User: A methionine on one helix of an HPt domain-containing protein from Shewanella lies against three side chains of an 84-residue minibinder. What surrounds it?

Target: MIKVDELKALCDDDDAMVEMLLTIYMDEYGQSDSVIQQKYATDDLDGLFQISHELKGMFSNLCAKNAMSLAQVVESSSQAGTIPDESAISNLCGEIQVINEQIKAILQ

Starting binder: DRDVRRVRARDARGRIVPFFVYIRREPTRTVLAVALPDGQIFLFKFPAGTRNERAFEAASGDVYRVTYDNDRVRIENASAADLQ

A model of the two together, with the target as the first chain:
């Protein structure tokens, strides 16, 4: 989950900056759980590395430490040339879905 | 209908780094979100009476300076001295 109070503090309690950051995430990564599933289904290790690497950076921006850790697991396995465990994929995609619903509620 | 600019700069090794800069114009300020290829984003606000440039350090350790002037965005390689 996003630590919303930490995110607000990073943005100096500026709701417009928080909304801007969340909107960028939804536009660029709002479908990333589907993208990850597709890359996993096709054994696309380069694709899994790239999306998980970007998500790790983006989740840092959102103060979402658990999501960062789950993205790092997929990133590290893919970088090493190893297809990630199915549980690593499902844990990351599940956390993305939680975060996406959290953001939709905030932007509503 | 976001205002997004594609901006390129060289890193300390001379390699071209592509940035996306998202611009939000408000009555009393402009907010920039500078997005790096690794997913990192830096947010800057330029209220009235404030300098329109800022330095930032990427996770790579490279330092850049973003300038917003006359509705134009530039990014240049910079040094640690430019961070404040």
């Amino acid at each position: 989950m996003i630590k919303v109070d930490e995110l607000k503090a990073l943005c100096d309690d500026d709701d417009a900056m928080v909304e801007m950051l969340l909107t960028i995430y939804m536009d660029e990564y709002g479908q990333s759980d589907s993208v990850i599933q597709q890359k996993y289904a096709t054994d696309d290790l380069d694709g899994l590395f790239q999306i998980s690497h970007e998500l790790k950076g983006m989740f840092s921006n959102l103060c979402a430490k658990n999501a960062m850790s789950l993205a790092q697991v997929v990133e590290s396995s893919s970088q090493a040339g190893t297809i990630p465990d199915e549980s690593a994929i499902s844990n990351l995609c599940g956390e993305i879905q939680v975060i996406n619903e959290q953001i939709k509620a905030i932007l509503q | 209908d976001r205002d997004v600019r594609r901006v390129r700069a060289r890193d300390a090794r001379g390699r071209i780094v592509p940035f996306f800069v998202y611009i939000r114009r408000e009555p009393t300020r402009t907010v920039l979100a500078v997005a790096l290829p690794d997913g990192q984003i830096f947010l800057f606000k330029f209220p009235a009476g404030t300098r329109n440039e800022r330095a930032f350090e990427a996770a790579s350790g490279d330092v850049y300076r973003v300038t917003y002037d006359n509705d134009r965005v530039r990014i240049e390689n910079a040094s640690a001295a430019d961070l404040q």

Reply: That is the target's Met20, which forms a nonpolar patch with Met17, Leu21 and Ile24. Acidic residues flank it, Asp12 and Asp14 at one end and Asp27 and Glu28 at the other, and the binder lays its strands across this surface. All structures and outcomes here are predictions, untested by experiment. Each variant is compared with the reference, the best design up to that point.

User: What does alanine 35 to leucine do, in the binder's third strand?

Reply: It is expected to enhance affinity, and this variant becomes the reference. Ala35 has no steady partner, whereas Leu35 reaches the target's Glu28. Although the binder's Asp38 eases away from the target's His53, the longer side chain probably fills unused space beside the glutamate's nonpolar stem.

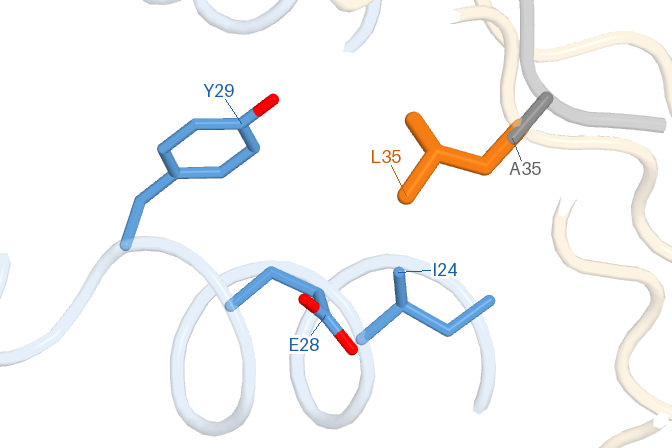
Alanine 35 to leucine, with the old side chain gray, the new one orange, and target residues Ile24, Glu28 and Tyr29 blue. Each close-up shows one of several predicted models, with close polar atoms joined by dashes; the text goes by what most predictions agree on, which may be fewer bonds.

User: And leucine 43 to valine, in the fourth strand?

Reply: By the model, this variant is far less likely to bind, so Leu43 stays. Leucine rests against the target's Met17 and Leu21, while the valine variant has no reliably predicted binding position. Valine is also nonpolar, so its shorter reach is the likely problem.

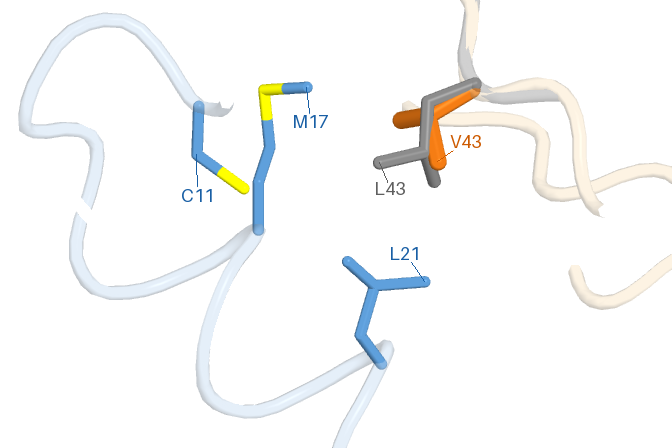
Leucine 43 to valine, overlaid on the reference pose, with target residues Cys11, Met17 and Leu21.

User: What about phenylalanine 20 to leucine in the second strand, with isoleucine 41 to valine in the fourth?

Reply: The pair is expected to enhance affinity greatly, and both replacements carry forward. Leu20 keeps the phenylalanine's contact with the target's Glu28. Val41 still meets the target's Leu21 and Asn61, gives up Ile24, and makes a backbone hydrogen bond to Asn61. The binder also gains hydrogen bonds from Tyr22 to the target's Asp27 and between the backbones of Gly39 and the target's Met58. Smaller side chains may let the sheet settle better, but neither replacement can be credited alone.

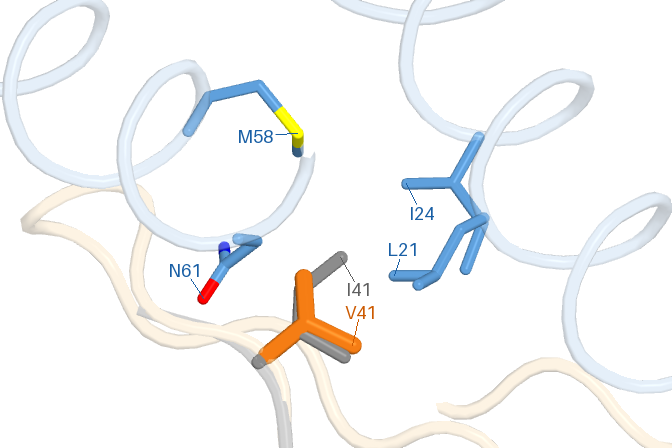
Isoleucine 41 to valine, with target residues Leu21, Ile24, Met58 and Asn61.

User: How does valine 41 to lysine fare?

Reply: A large reduction in affinity is expected, and Val41 remains. Valine sits against the target's Leu21 and Asn61, but with lysine the model cannot place the binder with confidence. Burying a long, charged side chain in this mostly nonpolar spot is probably costly.

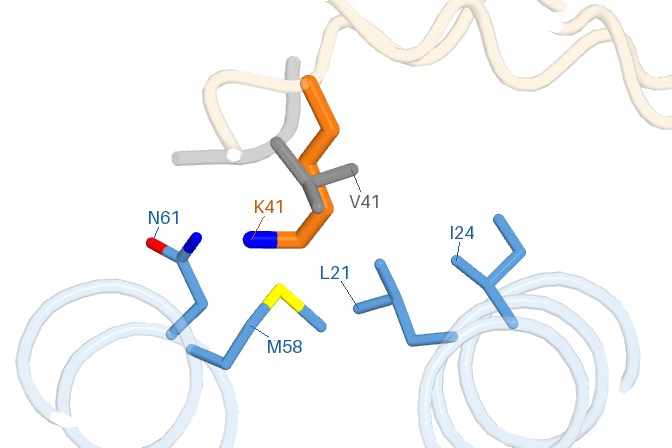
Valine 41 to lysine, with target residues Leu21, Ile24, Met58 and Asn61.

User: Suppose the binder changes alanine 33 to glutamate in the third strand, and aspartate 38 to threonine in the following loop?

Reply: Binding becomes much less likely, by the model, and neither is kept. In the reference, Ala33 grazes the target's Met20 and Ile24, and Asp38 grazes His53, Glu54 and Gly57. The variant yields no dependable complex. A charge facing the nonpolar patch is a plausible cause, though the threonine may contribute.

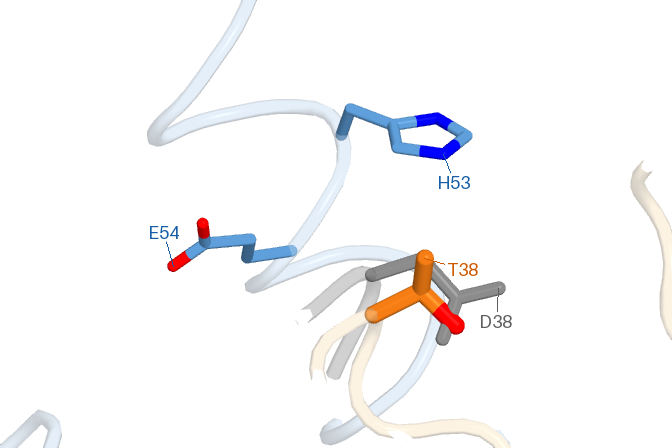
Aspartate 38 to threonine, with target residues His53 and Glu54.

User: What of two loop replacements, arginine 2 to glutamate and proline 37 to alanine?

Reply: They are expected to reduce affinity sharply, so the reference stands. Arg2 lies against the target's Thr23 and forms a salt bridge with Asp27, whereas Glu2 only brushes Met20 and Thr23. Binder position 37 has marginal contact either way. Reversing a charge near an acidic surface seems the likelier explanation, but the two effects are not separated.

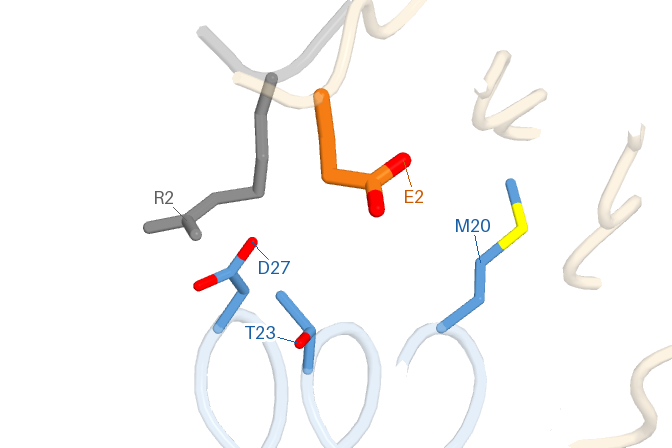
Arginine 2 to glutamate, with target residues Met20, Thr23 and Asp27.

User: And aspartate 38 to leucine by itself?

Reply: The model makes this variant less likely to bind, and Asp38 stays. Leucine settles against the target's His53, which aspartate only skims, but the backbone hydrogen bond from the binder's Gly39 to the target's Met58 disappears. The new contact may shift the loop at the expense of the adjoining strand.

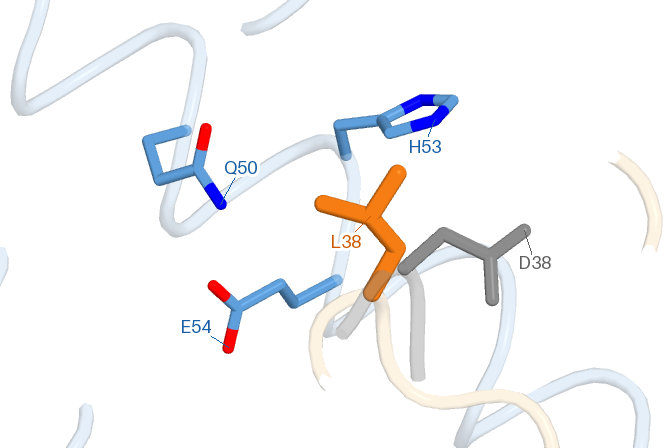
Aspartate 38 to leucine, with target residues Gln50, His53 and Glu54.

User: What happens with lysine 45 to methionine, in the fourth strand?

Reply: Predicted affinity is about the same, so the reference is unchanged. Lys45 leans on the target's Met17, which Met45 hardly reaches. The binder's Val31 picks up contact with Met17, perhaps making up the difference.

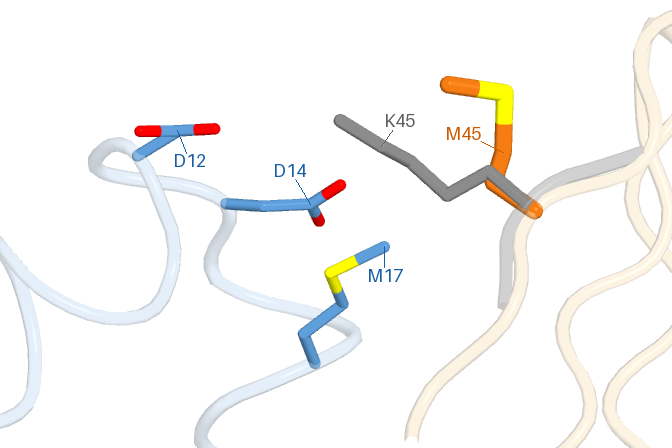
Lysine 45 to methionine, with target residues Asp12, Asp14 and Met17.

User: How about tyrosine 22 to tryptophan, in the second strand?

Reply: This replacement is expected to reduce affinity and is dropped. Tyr22 hydrogen-bonds to the target's Asp27 and Glu28. Trp22 lies against Ile24 and Glu28 but makes neither bond, which suggests that the tyrosine hydroxyl matters. Elsewhere, the binder's Leu43 loses the target's Leu21, while Lys45 gains a salt bridge to Asp12.

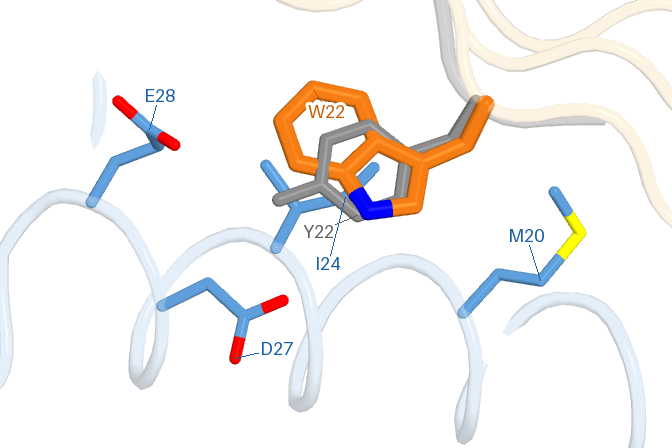
Tyrosine 22 to tryptophan, with target residues Met20, Ile24, Asp27 and Glu28.

User: Further along that strand, what do arginine 24 to asparagine and glutamate 26 to valine do?

Reply: Together they make binding far less likely, by the model, and neither carries forward. Arg24 covers the target's Ala16 and Met20 and forms a salt bridge with Glu19, while Asn24 keeps only Met20. Val26 loses the glutamate's faint contact with Ala16. The binder adds some contact with Met17 and Met20, but its Gly39 loses the backbone bond to Met58. Either replacement could be responsible.

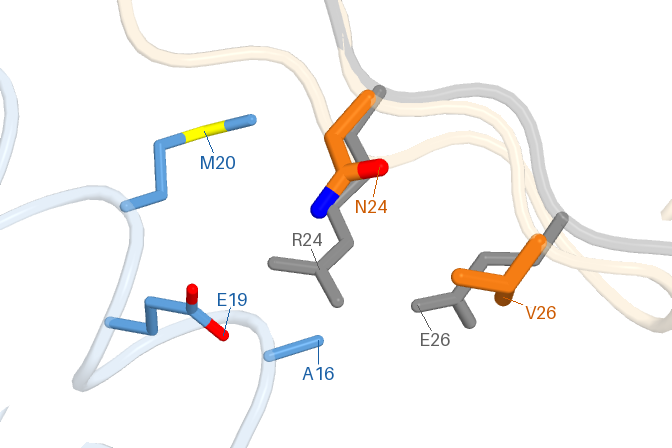
Arginine 24 to asparagine and glutamate 26 to valine, with target residues Ala16, Glu19 and Met20.

User: And arginine 24 to leucine alone?

Reply: The variant is about as likely to bind as the reference, by the model, so Arg24 stays. Leu24 also keeps only the target's Met20. The salt bridge to Glu19 therefore looks dispensable, at least when a nonpolar side chain covers the methionine.

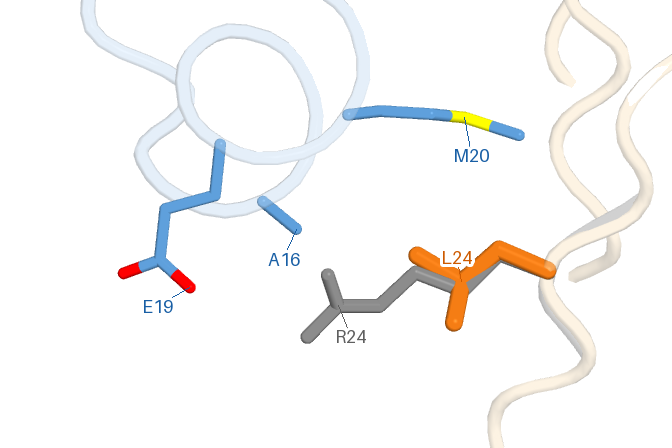
Arginine 24 to leucine, with target residues Ala16, Glu19 and Met20.

User: What about arginine 29 to histidine in the third strand, with proline 37 to lysine in the loop?

Reply: Affinity is expected to fall steeply, and the reference holds. Arg29 forms a salt bridge with the target's Asp14, which the shorter, mostly neutral histidine scarcely reaches. Lys37, like the proline, only skims the target, and the binder's Gly39 loses its bond to Met58. Lost charge pairing, a loosened loop or both could explain the result.

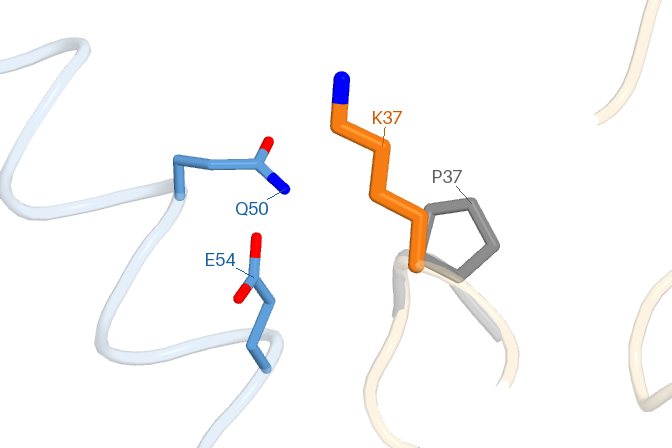
Proline 37 to lysine, with target residues Gln50 and Glu54.

User: How do arginine 24 to tryptophan and alanine 33 to glycine fare together?

Reply: This variant is more likely to bind, by the model, and becomes the reference. Trp24 trades the arginine's salt bridge and Ala16 contact for a broad fit over the target's Glu19, Met20 and Thr23. Gly33, like alanine, only brushes Met20 and Ile24. The binder's Tyr22, Leu35 and Val41 gain contact with the target's Met20, Tyr29 and Ile24, respectively. The ring may cover the helix better while glycine makes room, though their separate contributions are unknown.

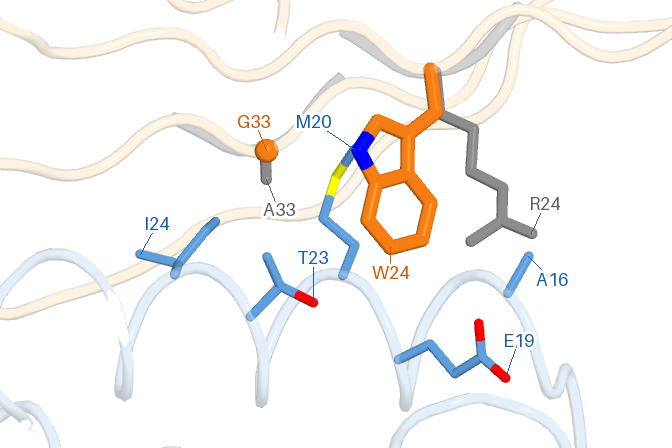
Arginine 24 to tryptophan and alanine 33 to glycine, with target residues Ala16, Glu19, Met20, Thr23 and Ile24.

User: What does lysine 45 to alanine do?

Reply: It leaves expected affinity essentially unchanged and is not adopted. In this reference, Lys45 pairs with the target's Asp14 and rests on Met17, while alanine retains just a trace of the Met17 contact. The binder's Arg2 also switches its salt bridge from Asp27 to Glu19. The lysine appears to add little overall.

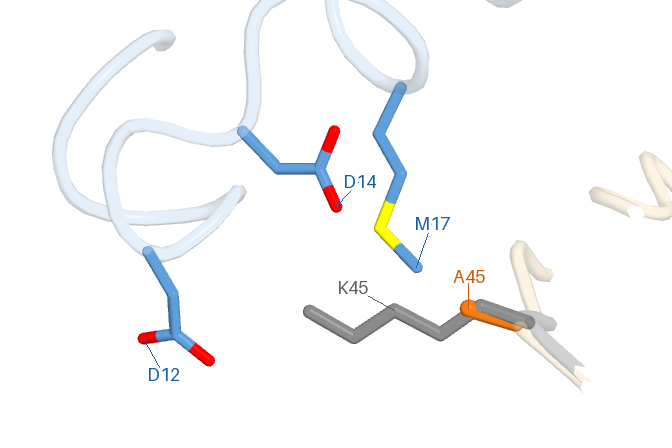
Lysine 45 to alanine, with target residues Asp12, Asp14 and Met17.

User: And aspartate 3 to glutamate in the first strand, with valine 31 to leucine in the third?

Reply: The model finds binding about equally likely, so neither is kept. Binder position 3 has no steady contact in either form. Leu31 extends the valine's contact with the target's Met20 to Ala16 and Met17, but the binder's Tyr22 loses Met20, and Arg2 again moves to Glu19. The gains and losses may cancel.

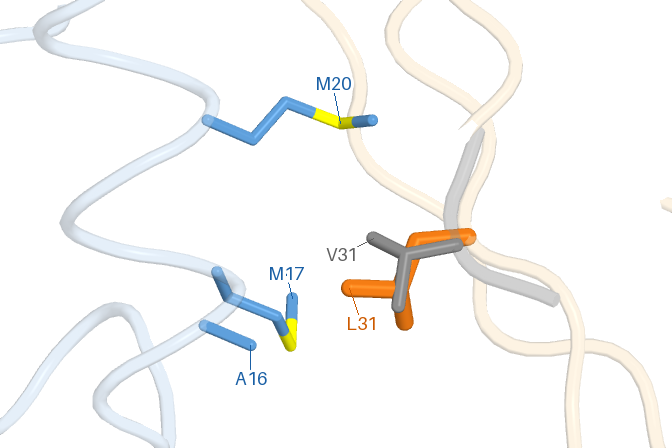
Valine 31 to leucine, with target residues Ala16, Met17 and Met20.

User: What about leucine 20 to histidine in the second strand, with leucine 32 to valine in the third?

Reply: No appreciable change in affinity is expected, and the reference stays. His20 keeps the contact with the target's Glu28 and adds a hydrogen bond, while binder position 32 remains at the fringe of Met20. The binder's Leu35 loses Tyr29, possibly offsetting the new bond, and Arg2 swaps Asp27 for Glu19.

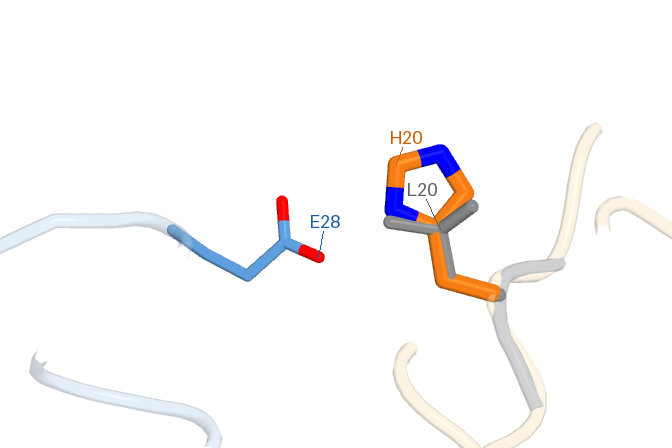
Leucine 20 to histidine, with target residue Glu28.

User: What happens with tyrosine 22 to leucine and valine 41 to histidine?

Reply: By the model, the variant is far less likely to bind, and both are set aside. Tyr22 touches the target's Met20 and Ile24 and hydrogen-bonds to Asp27 and Glu28, while Val41 nestles among Leu21, Ile24, Met58 and Asn61. With both replaced, no trustworthy arrangement emerges. Leucine lacks the hydroxyl, and histidine is bulkier and more polar than valine, so either could contribute.

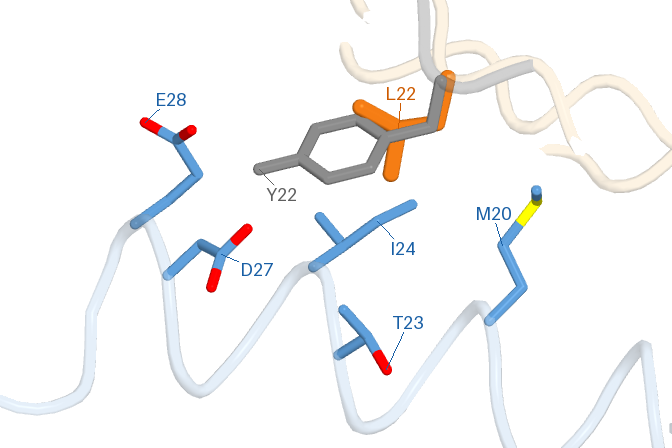
Tyrosine 22 to leucine, overlaid on the reference pose, with target residues Met20, Thr23, Ile24, Asp27 and Glu28.

User: Which design ranks highest overall?

Reply: It is the variant combining phenylalanine 20 to leucine, arginine 24 to tryptophan, alanine 33 to glycine, alanine 35 to leucine and isoleucine 41 to valine. By the model, it is far more likely to bind than the start, and its interface is confidently predicted.

Its sequence: DRDVRRVRARDARGRIVPFLVYIWREPTRTVLGVLLPDGQVFLFKFPAGTRNERAFEAASGDVYRVTYDNDRVRIENASAADLQ

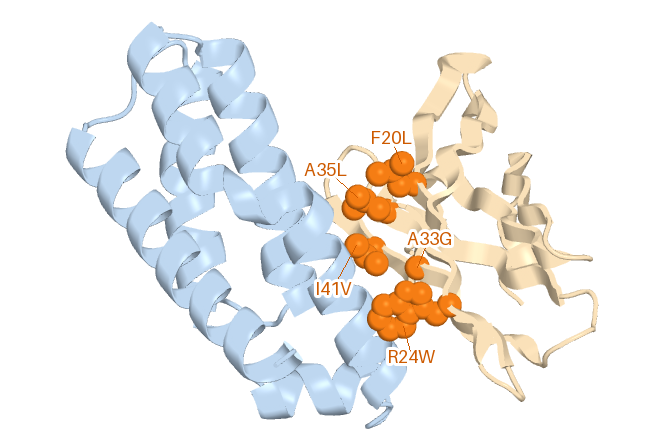
The whole final complex, with the target pale blue, the binder pale orange and side chains that differ from the start as orange spheres.

User: So what does this target want from a binder?

Reply: The predictions favor well-fitted nonpolar side chains over the target's Met17, Met20, Leu21 and Ile24. On the binder, that means leucine's reach at 43, a compact valine at 41, valine or leucine at 31, and tryptophan at 24 paired with glycine at 33. Toward the target's Asp27 and Glu28, they favor the binder's Leu35 and the ring and hydroxyl of Tyr22, with leucine or histidine at 20. The binder's Arg2 and Arg29 complement the acidic flanks, although the evidence for each comes from paired replacements. Gly39 offers a backbone bond to the target's Asn61, and binder position 45 is tolerant.

The predictions disfavor valine at 43, lysine at 41, tryptophan at 22 and leucine at 38. Less directly, they argue against a charge at 33, removing either flanking arginine, and pairing Asn24 with Val26 or Leu22 with His41.